Designing a minibinder against a DF family protein

A binding site made of loops poses an awkward chemical problem. It mixes exposed backbone groups, which need hydrogen bonds, with greasy side chains and charges, and a helical binder has to meet them all from a fairly stiff frame. The target here, a DF family (seleno)protein from Actinomycetes, presented such a site. All structures below were modeled and all binding outcomes predicted, rather than measured.

Target sequence: MLIQVVYFEGCPNWQITHRRLLTALEATGHAGVTVDLVAVGSPEAAAAAGFAGSPTVLVDGRDLFPDAAPVTELACRVYRSPQGLSGSPSPEVLVAALNDLPTAV

Starting 93-residue binder: DQSDEESMYKFIESKLKHLIKKAKKFDKKLTKMFEKMLKALEKKESPGLREFLIEELEKSIDIIKKKKNEKGANKTVFNFMLALLYQILKLLR

This is the structural model for those sequences.
Amino acid sequence: MLIQVVYFEGCPNWQITHRRLLTALEATGHAGVTVDLVAVGSPEAAAAAGFAGSPTVLVDGRDLFPDAAPVTELACRVYRSPQGLSGSPSPEVLVAALNDLPTAV
Amino acid sequence: DQSDEESMYKFIESKLKHLIKKAKKFDKKLTKMFEKMLKALEKKESPGLREFLIEELEKSIDIIKKKKNEKGANKTVFNFMLALLYQILKLLR
């Protein structure tokens, strides 16, 4: 299982998303899974990386969140949480999304 | 729902304040445009607030895209502003 955080440096929430993701992976039984940080700096690089706004979390090349829409511009992403709108998924949202992943074949 | 719309406008307010802080050092016209949007949000000018914000955001994006393509432009600052503007625009559409 390969996990990537695809980000634009100008959108600051990728750092907290990375930390939350590592904690959520441990909490969901995925300790030791590698998380790659993928910086994008152009619309072309973003399109090639599966970017849906910064930060994007990919699991084996697919966006962790099923409502993701690809974007052609370097945009900051909005996530919904119980506390409201944010630039990062909440820990609870990350845990729920990781627990919804299909079981490995 | 009323609370979802309030949360959206509070989020947008926060992002406009950030944009103003960045723009003040680079562009007086962009700063005034962002301040106009912030004032409209604070006054809760309705009807038509959403449509007004969309129109002003689209104008700002066009201005920044032109400035970013000029020789010697600080692309990092302009790309940062665009990233926030697209974030806001997605919420309004």

Helices 1 and 4 of the binder faced the site. Each design added a few mutations to the best binder so far, called the incumbent. Residues below belong to the binder unless identified as the target's.

The first design combined F80T, Y86K and Q87M in helix 4. F80 had rested on target G10, Y86 on target E73 and A75, and Q87 on target C76 and V78, with a hydrogen bond to the backbone of target R77. Predicted affinity decreased, and the starting binder stayed. No reliable pose emerged, though removing two aromatic rings may have cost packing surface.

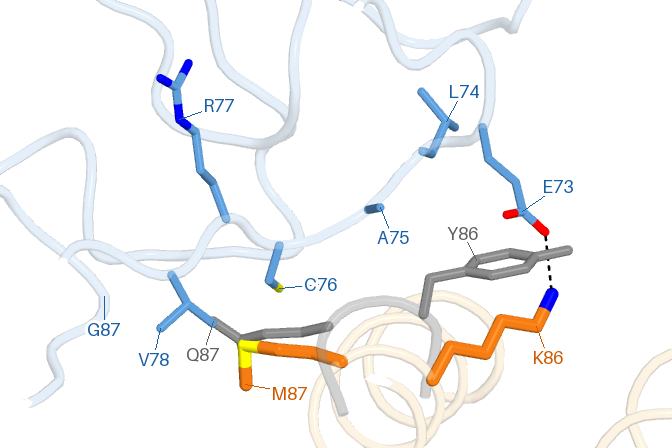
Q87M and Y86K near target E73, A75, C76 and V78, with old side chains gray, new ones orange and target residues blue. Only one of the repeated predictions is pictured each time, with dashes for its possible hydrogen bonds; the description keeps to bonds found in a majority of the models.

The next design paired Q87M with A83G. A83 had touched target F8 and A75 and shared a backbone hydrogen bond with target C76. Predicted affinity increased greatly, making this the incumbent. G83 kept only the backbone bond, while M87 covered target C76 and V78 without glutamine's hydrogen bond. F80 moved from target G10 to P12, L84 reached target C76, and L91 left target L85. Glycine may have let the helix settle closer while methionine suited the nonpolar patch, but their effects could not be separated.

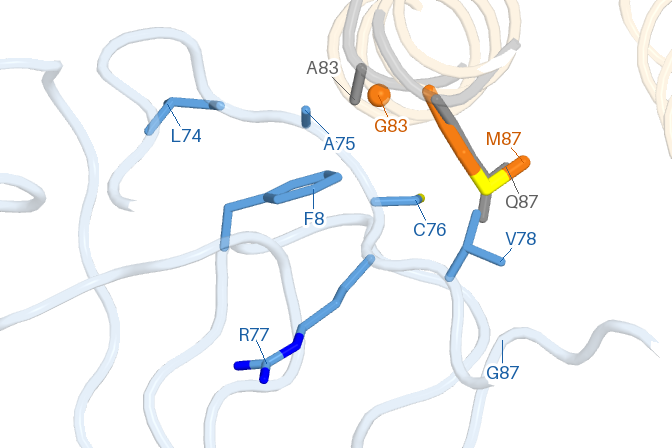
A83G and Q87M beside target F8, A75, C76 and V78.

S7G, F11I and M87F followed. In helix 1, S7 had grazed target L85 and F11 had lain against target L85 and S86, while M87 covered target C76 and V78. The set was expected to hurt badly and was dropped. The complex could not be modeled with confidence, so a poor fit at positions 11 and 87 was only a guess.

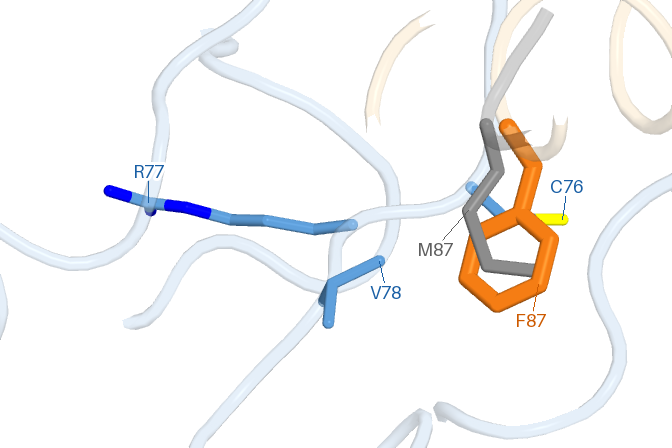
M87F beside target C76, R77 and V78.

Then came S7E, K43E and K75R. S7 had only brushed target L85, and neither K43 in helix 2 nor K75 in helix 4 touched the target consistently. Predicted affinity increased, and all three were carried forward. E7 formed a salt bridge with target R80 and leaned on target L85, while the other two stayed out of contact. The bridge was the visible change, but altered surface charge could also have contributed.

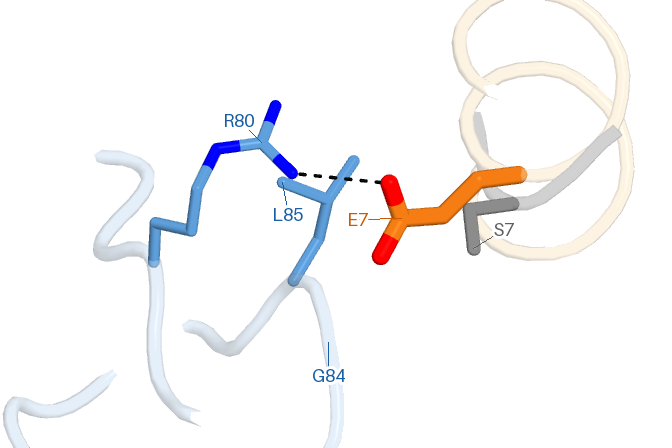
S7E near target R80, G84 and L85.

Another design introduced M8S, L84E and Y86K. M8 had skimmed target L85, L84 had touched target C76, and Y86 had covered target E73 and A75, hydrogen bonding to the former. A large decrease in predicted affinity left the incumbent in place. S8 and E84 kept the old contacts, but K86 merely touched target E73, and N79 lost its hydrogen bond to the backbone of target E9. Placing a charge against the cysteine may have added a desolvation cost.

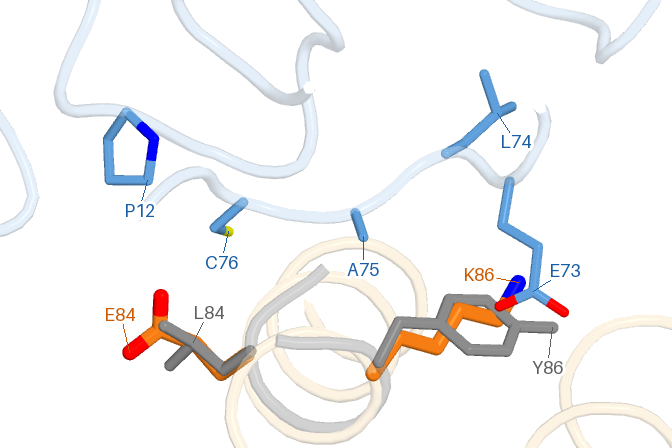
Y86K and L84E near target P12, E73, A75 and C76.

E7D, F11M and F80Y changed the residues that bridged to target R80, covered target V78, L85 and S86, and rested on target P12, respectively. Predicted affinity decreased sharply, so none was kept. M11 and Y80 retained their partners, but the shorter D7 lost the salt bridge, which D4 took over. The N79 hydrogen bond and L84's contact with target C76 also disappeared, suggesting a disturbance spread across both helices.

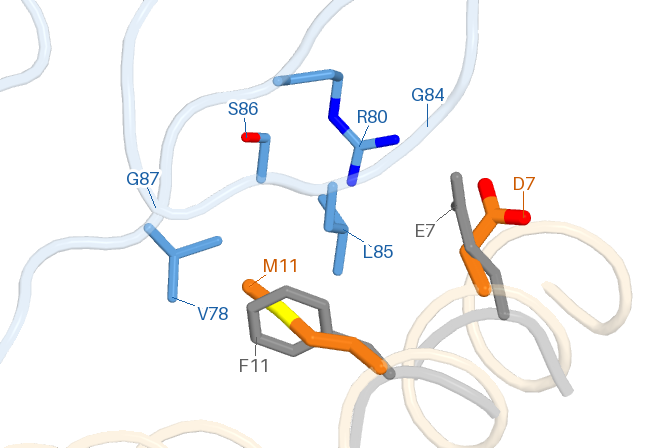
F11M and E7D near target V78, R80, L85 and S86.

Next were F11L, L84K and Y86N. F11 had sat on target V78, L85 and S86, L84 on target C76, and Y86 on target E73 and A75. These mutations were expected to hurt severely and were discarded. There was no trustworthy pose, but shrinking two aromatics and replacing a leucine with a charge plausibly removed too much nonpolar surface.

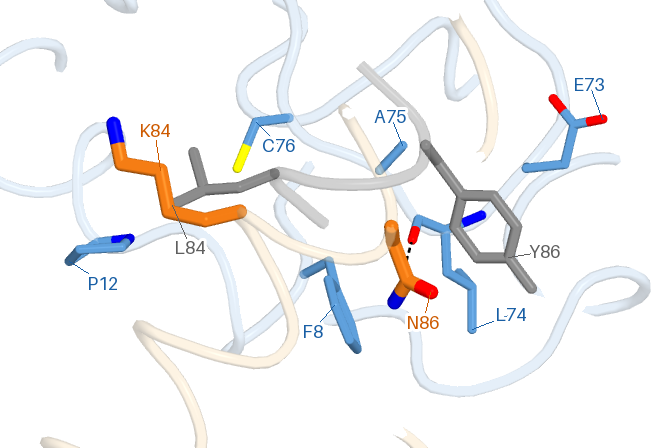
Y86N and L84K near target P12, E73, A75 and C76.

E7D returned with M87F and L91F. E7 had paired with target R80, M87 and L91 had both touched target V78, and M87 also met target C76. The incumbent stood, as predicted affinity decreased steeply. The binder's placement was uncertain, though two rigid rings may have crowded the same valine.

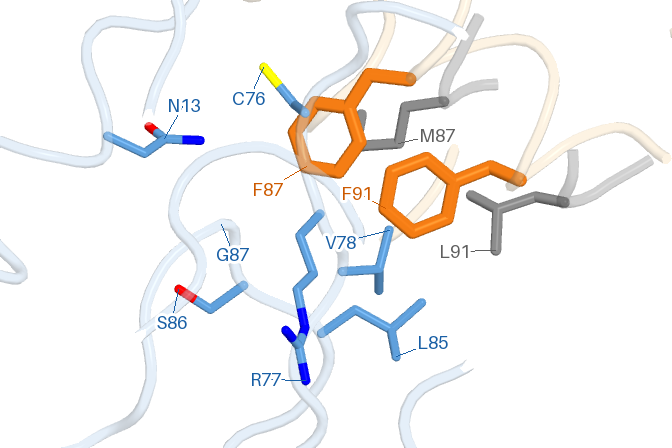
M87F and L91F near target C76, V78 and L85.

F11I, G83L and M87V altered the ring on target V78, L85 and S86, the glycine bonded to target C76, and the methionine a turn farther along. This design was expected to hurt greatly and was set aside. It gave no dependable complex, but leucine might have obstructed the close approach of the two backbones.

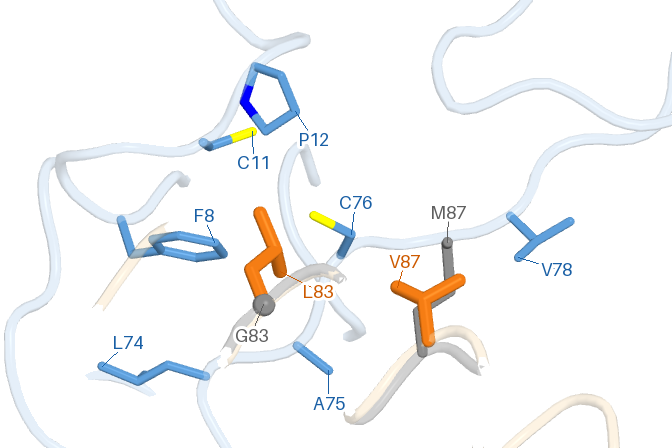
G83L and M87V, laid onto the earlier design's pose, near target F8, A75, C76 and V78.

G83S, Y86R and K90R all lay in helix 4. G83 had bonded to the backbone of target C76, Y86 had engaged target E73 and A75, and K90 had just reached target V71. Predicted affinity decreased, and the incumbent remained. Yet S83 kept the backbone bond, touched target F8 and A75, and hydrogen bonded to the backbone of target G10. R86 traded the hydrogen bond with target E73 for one to the backbone of target L74, and R90 settled on target V71. N79 lost its hydrogen bond, but the contacts offered no clear explanation.

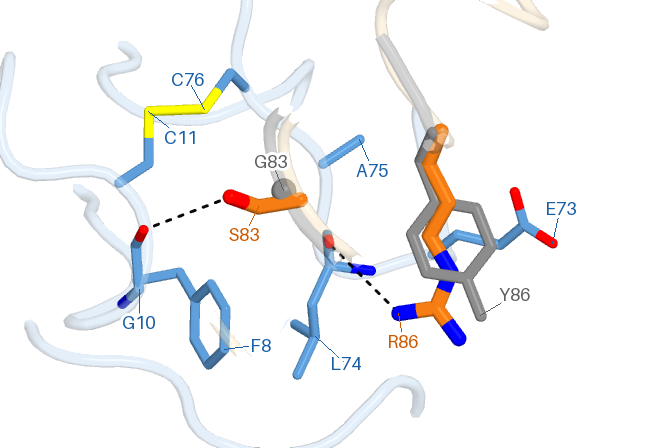
G83S and Y86R near target F8, G10, E73, L74 and C76.

M8L and L84F replaced a methionine at the edge of target L85 and a leucine on target C76. The pair was expected to hurt and was not retained. L8 remained marginal, while F84 reached both target P12 and C76. The wider contact did not explain the loss, although the ring may have fitted awkwardly.

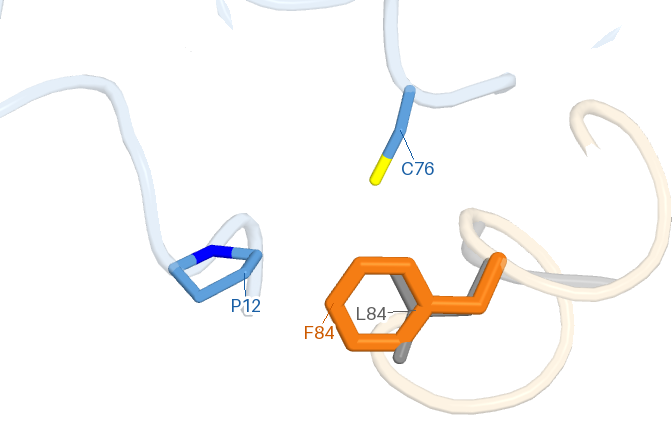
L84F beside target P12 and C76.

L84F was then combined with N79A and Y86V. L84 had met target C76, N79 had touched target F8 and bonded to the backbone of target E9, and Y86 had bonded to target E73. Predicted affinity decreased, leaving the incumbent unchanged. All three positions kept their packing partners and F84 added target P12, but both hydrogen bonds vanished, a possible source of the cost.

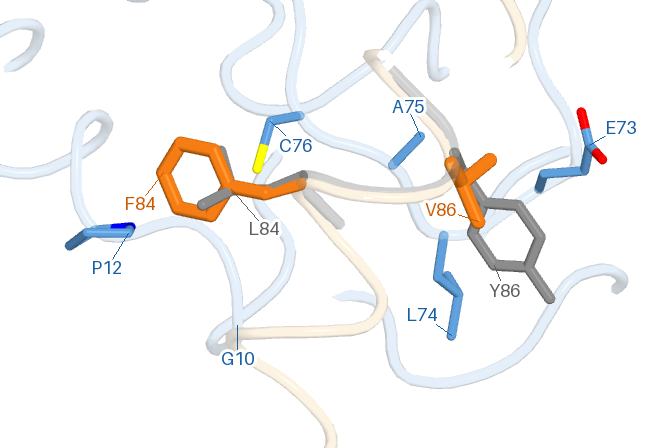
Y86V and L84F near target P12, E73, A75 and C76.

F11L and Y86F changed the ring over target V78, L85 and S86 and the ring over target E73 and A75. Predicted affinity decreased by a wide margin, and both were dropped. L11 no longer reached target S86, F86 lacked the hydroxyl to bond with target E73, and N79 lost its hydrogen bond. Reduced coverage and lost polar pairing may both have mattered.

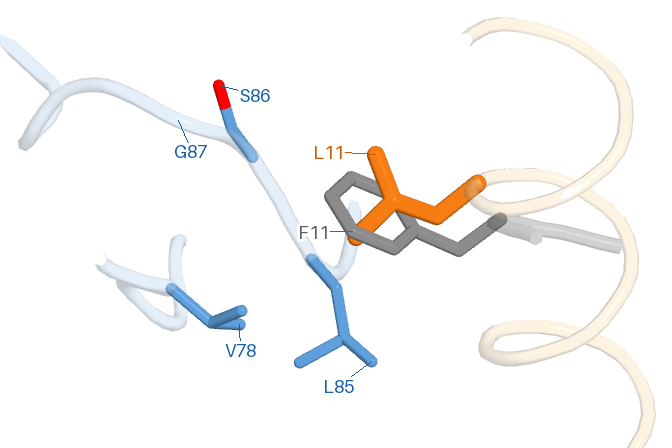
F11L beside target V78, L85 and S86.

E7A, F11L and M87L came next, replacing the partner of target R80 and two side chains that shared target V78. The combination was expected to hurt heavily and went no further. No convincing pose was available, but leucine may have been a poor stand-in for a flat ring or a flexible methionine.

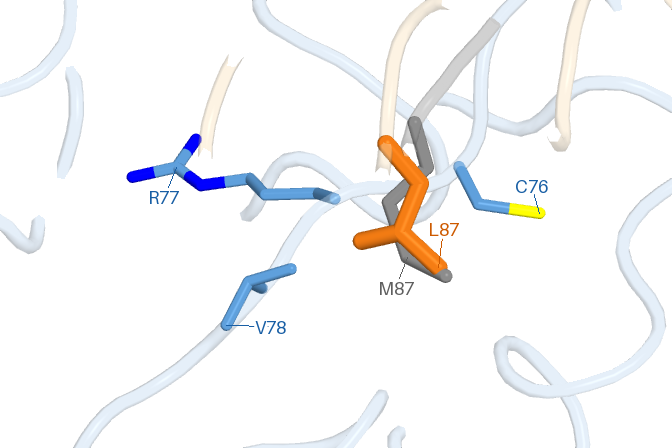
M87L beside target C76, R77 and V78.

Another helix 4 design carried T76V, M81F and Y86R. T76 had grazed target G10, M81 had no lasting target contact, and Y86 had engaged target E73 and A75. The mutations were expected to help, and this became the incumbent. V76 rested on target E9, F81 stayed off the interface, and L84 gained target P12. R86 preserved tyrosine's packing while forming a salt bridge with target E73 and a hydrogen bond to the backbone of target L74. That blend of packing and charge plausibly contributed, and the gain came despite the loss of N79's hydrogen bond.

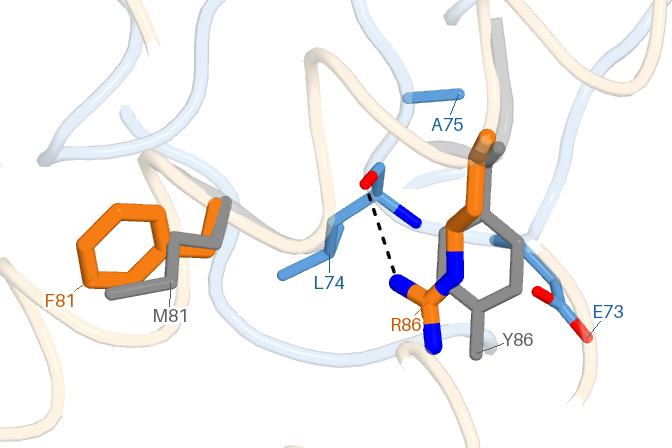
Y86R and M81F, shown with target E73, L74 and A75.

D1S, L19M and F80Y followed. D1 at the chain's tip and L19 in helix 1 had no regular target partners, while F80 lay on target P12. Predicted affinity increased, and all three entered the incumbent. Y80 stayed on the proline, a common partner for aromatic rings, and the other two remained out of contact, so the contacts did not explain the gain.

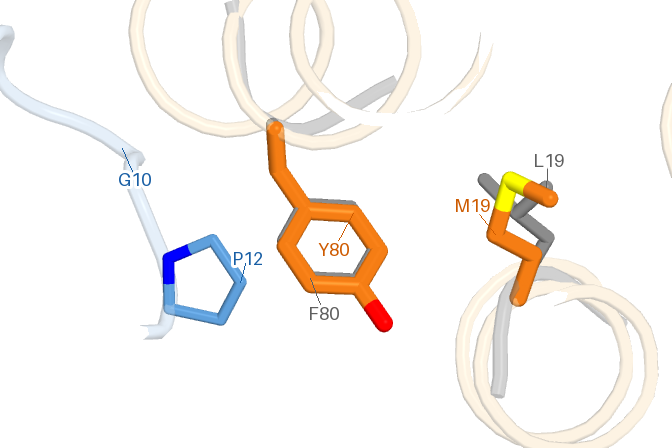
F80Y and L19M, shown with target G10 and P12.

E7L, R75K and L84I were tried together. E7 had bridged to target R80, touched target G84 and L85, and bonded to the latter's backbone. R75 had no stable target partner, and L84 spanned target P12 and C76. Predicted affinity was essentially unchanged, and the incumbent stayed. L7 only brushed target G84 and L85, K75 remained free, and I84 kept only target P12. The salt bridge therefore seemed dispensable here, unless the other mutations compensated.

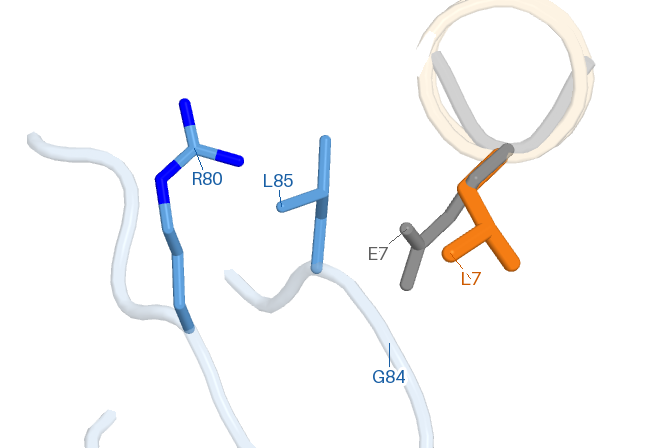
E7L near target R80, G84 and L85.

The best design was thus the sixteenth, with predicted affinity far above the start and a confidently modeled interface. It carried D1S, S7E, L19M, K43E, K75R, T76V, F80Y, M81F, A83G, Y86R and Q87M.

Its sequence: SQSDEEEMYKFIESKLKHMIKKAKKFDKKLTKMFEKMLKALEEKESPGLREFLIEELEKSIDIIKKKKNEKGANRVVFNYFLGLLRMILKLLR

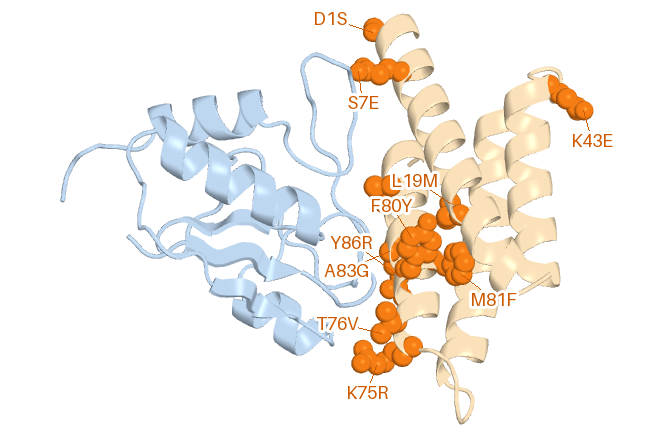
The final complex, with the target pale blue, the binder pale orange and side chains that differ from the start as orange spheres.

For this target, the predictions favored glycine at position 83, backbone bonded to target C76 and flanked by nonpolar packing: an aromatic at 80 on target P12, leucine at 84, methionine at 87 across target C76 and V78, and leucine at 91. Helix 1 supplied phenylalanine at 11 over target V78, L85 and S86. Position 86 did best with arginine or tyrosine, which could both pack and bond with target E73. Glutamate at 7 complemented target R80 without appearing essential, and V76 and N79 met target E9 and F8.

The predictions disfavored every design that replaced F11, G83 or M87, put a charge or a ring at 84, or placed lysine at 86. Because mutations always came in groups, these were patterns rather than isolated effects, and extra contacts alone did not ensure higher predicted affinity.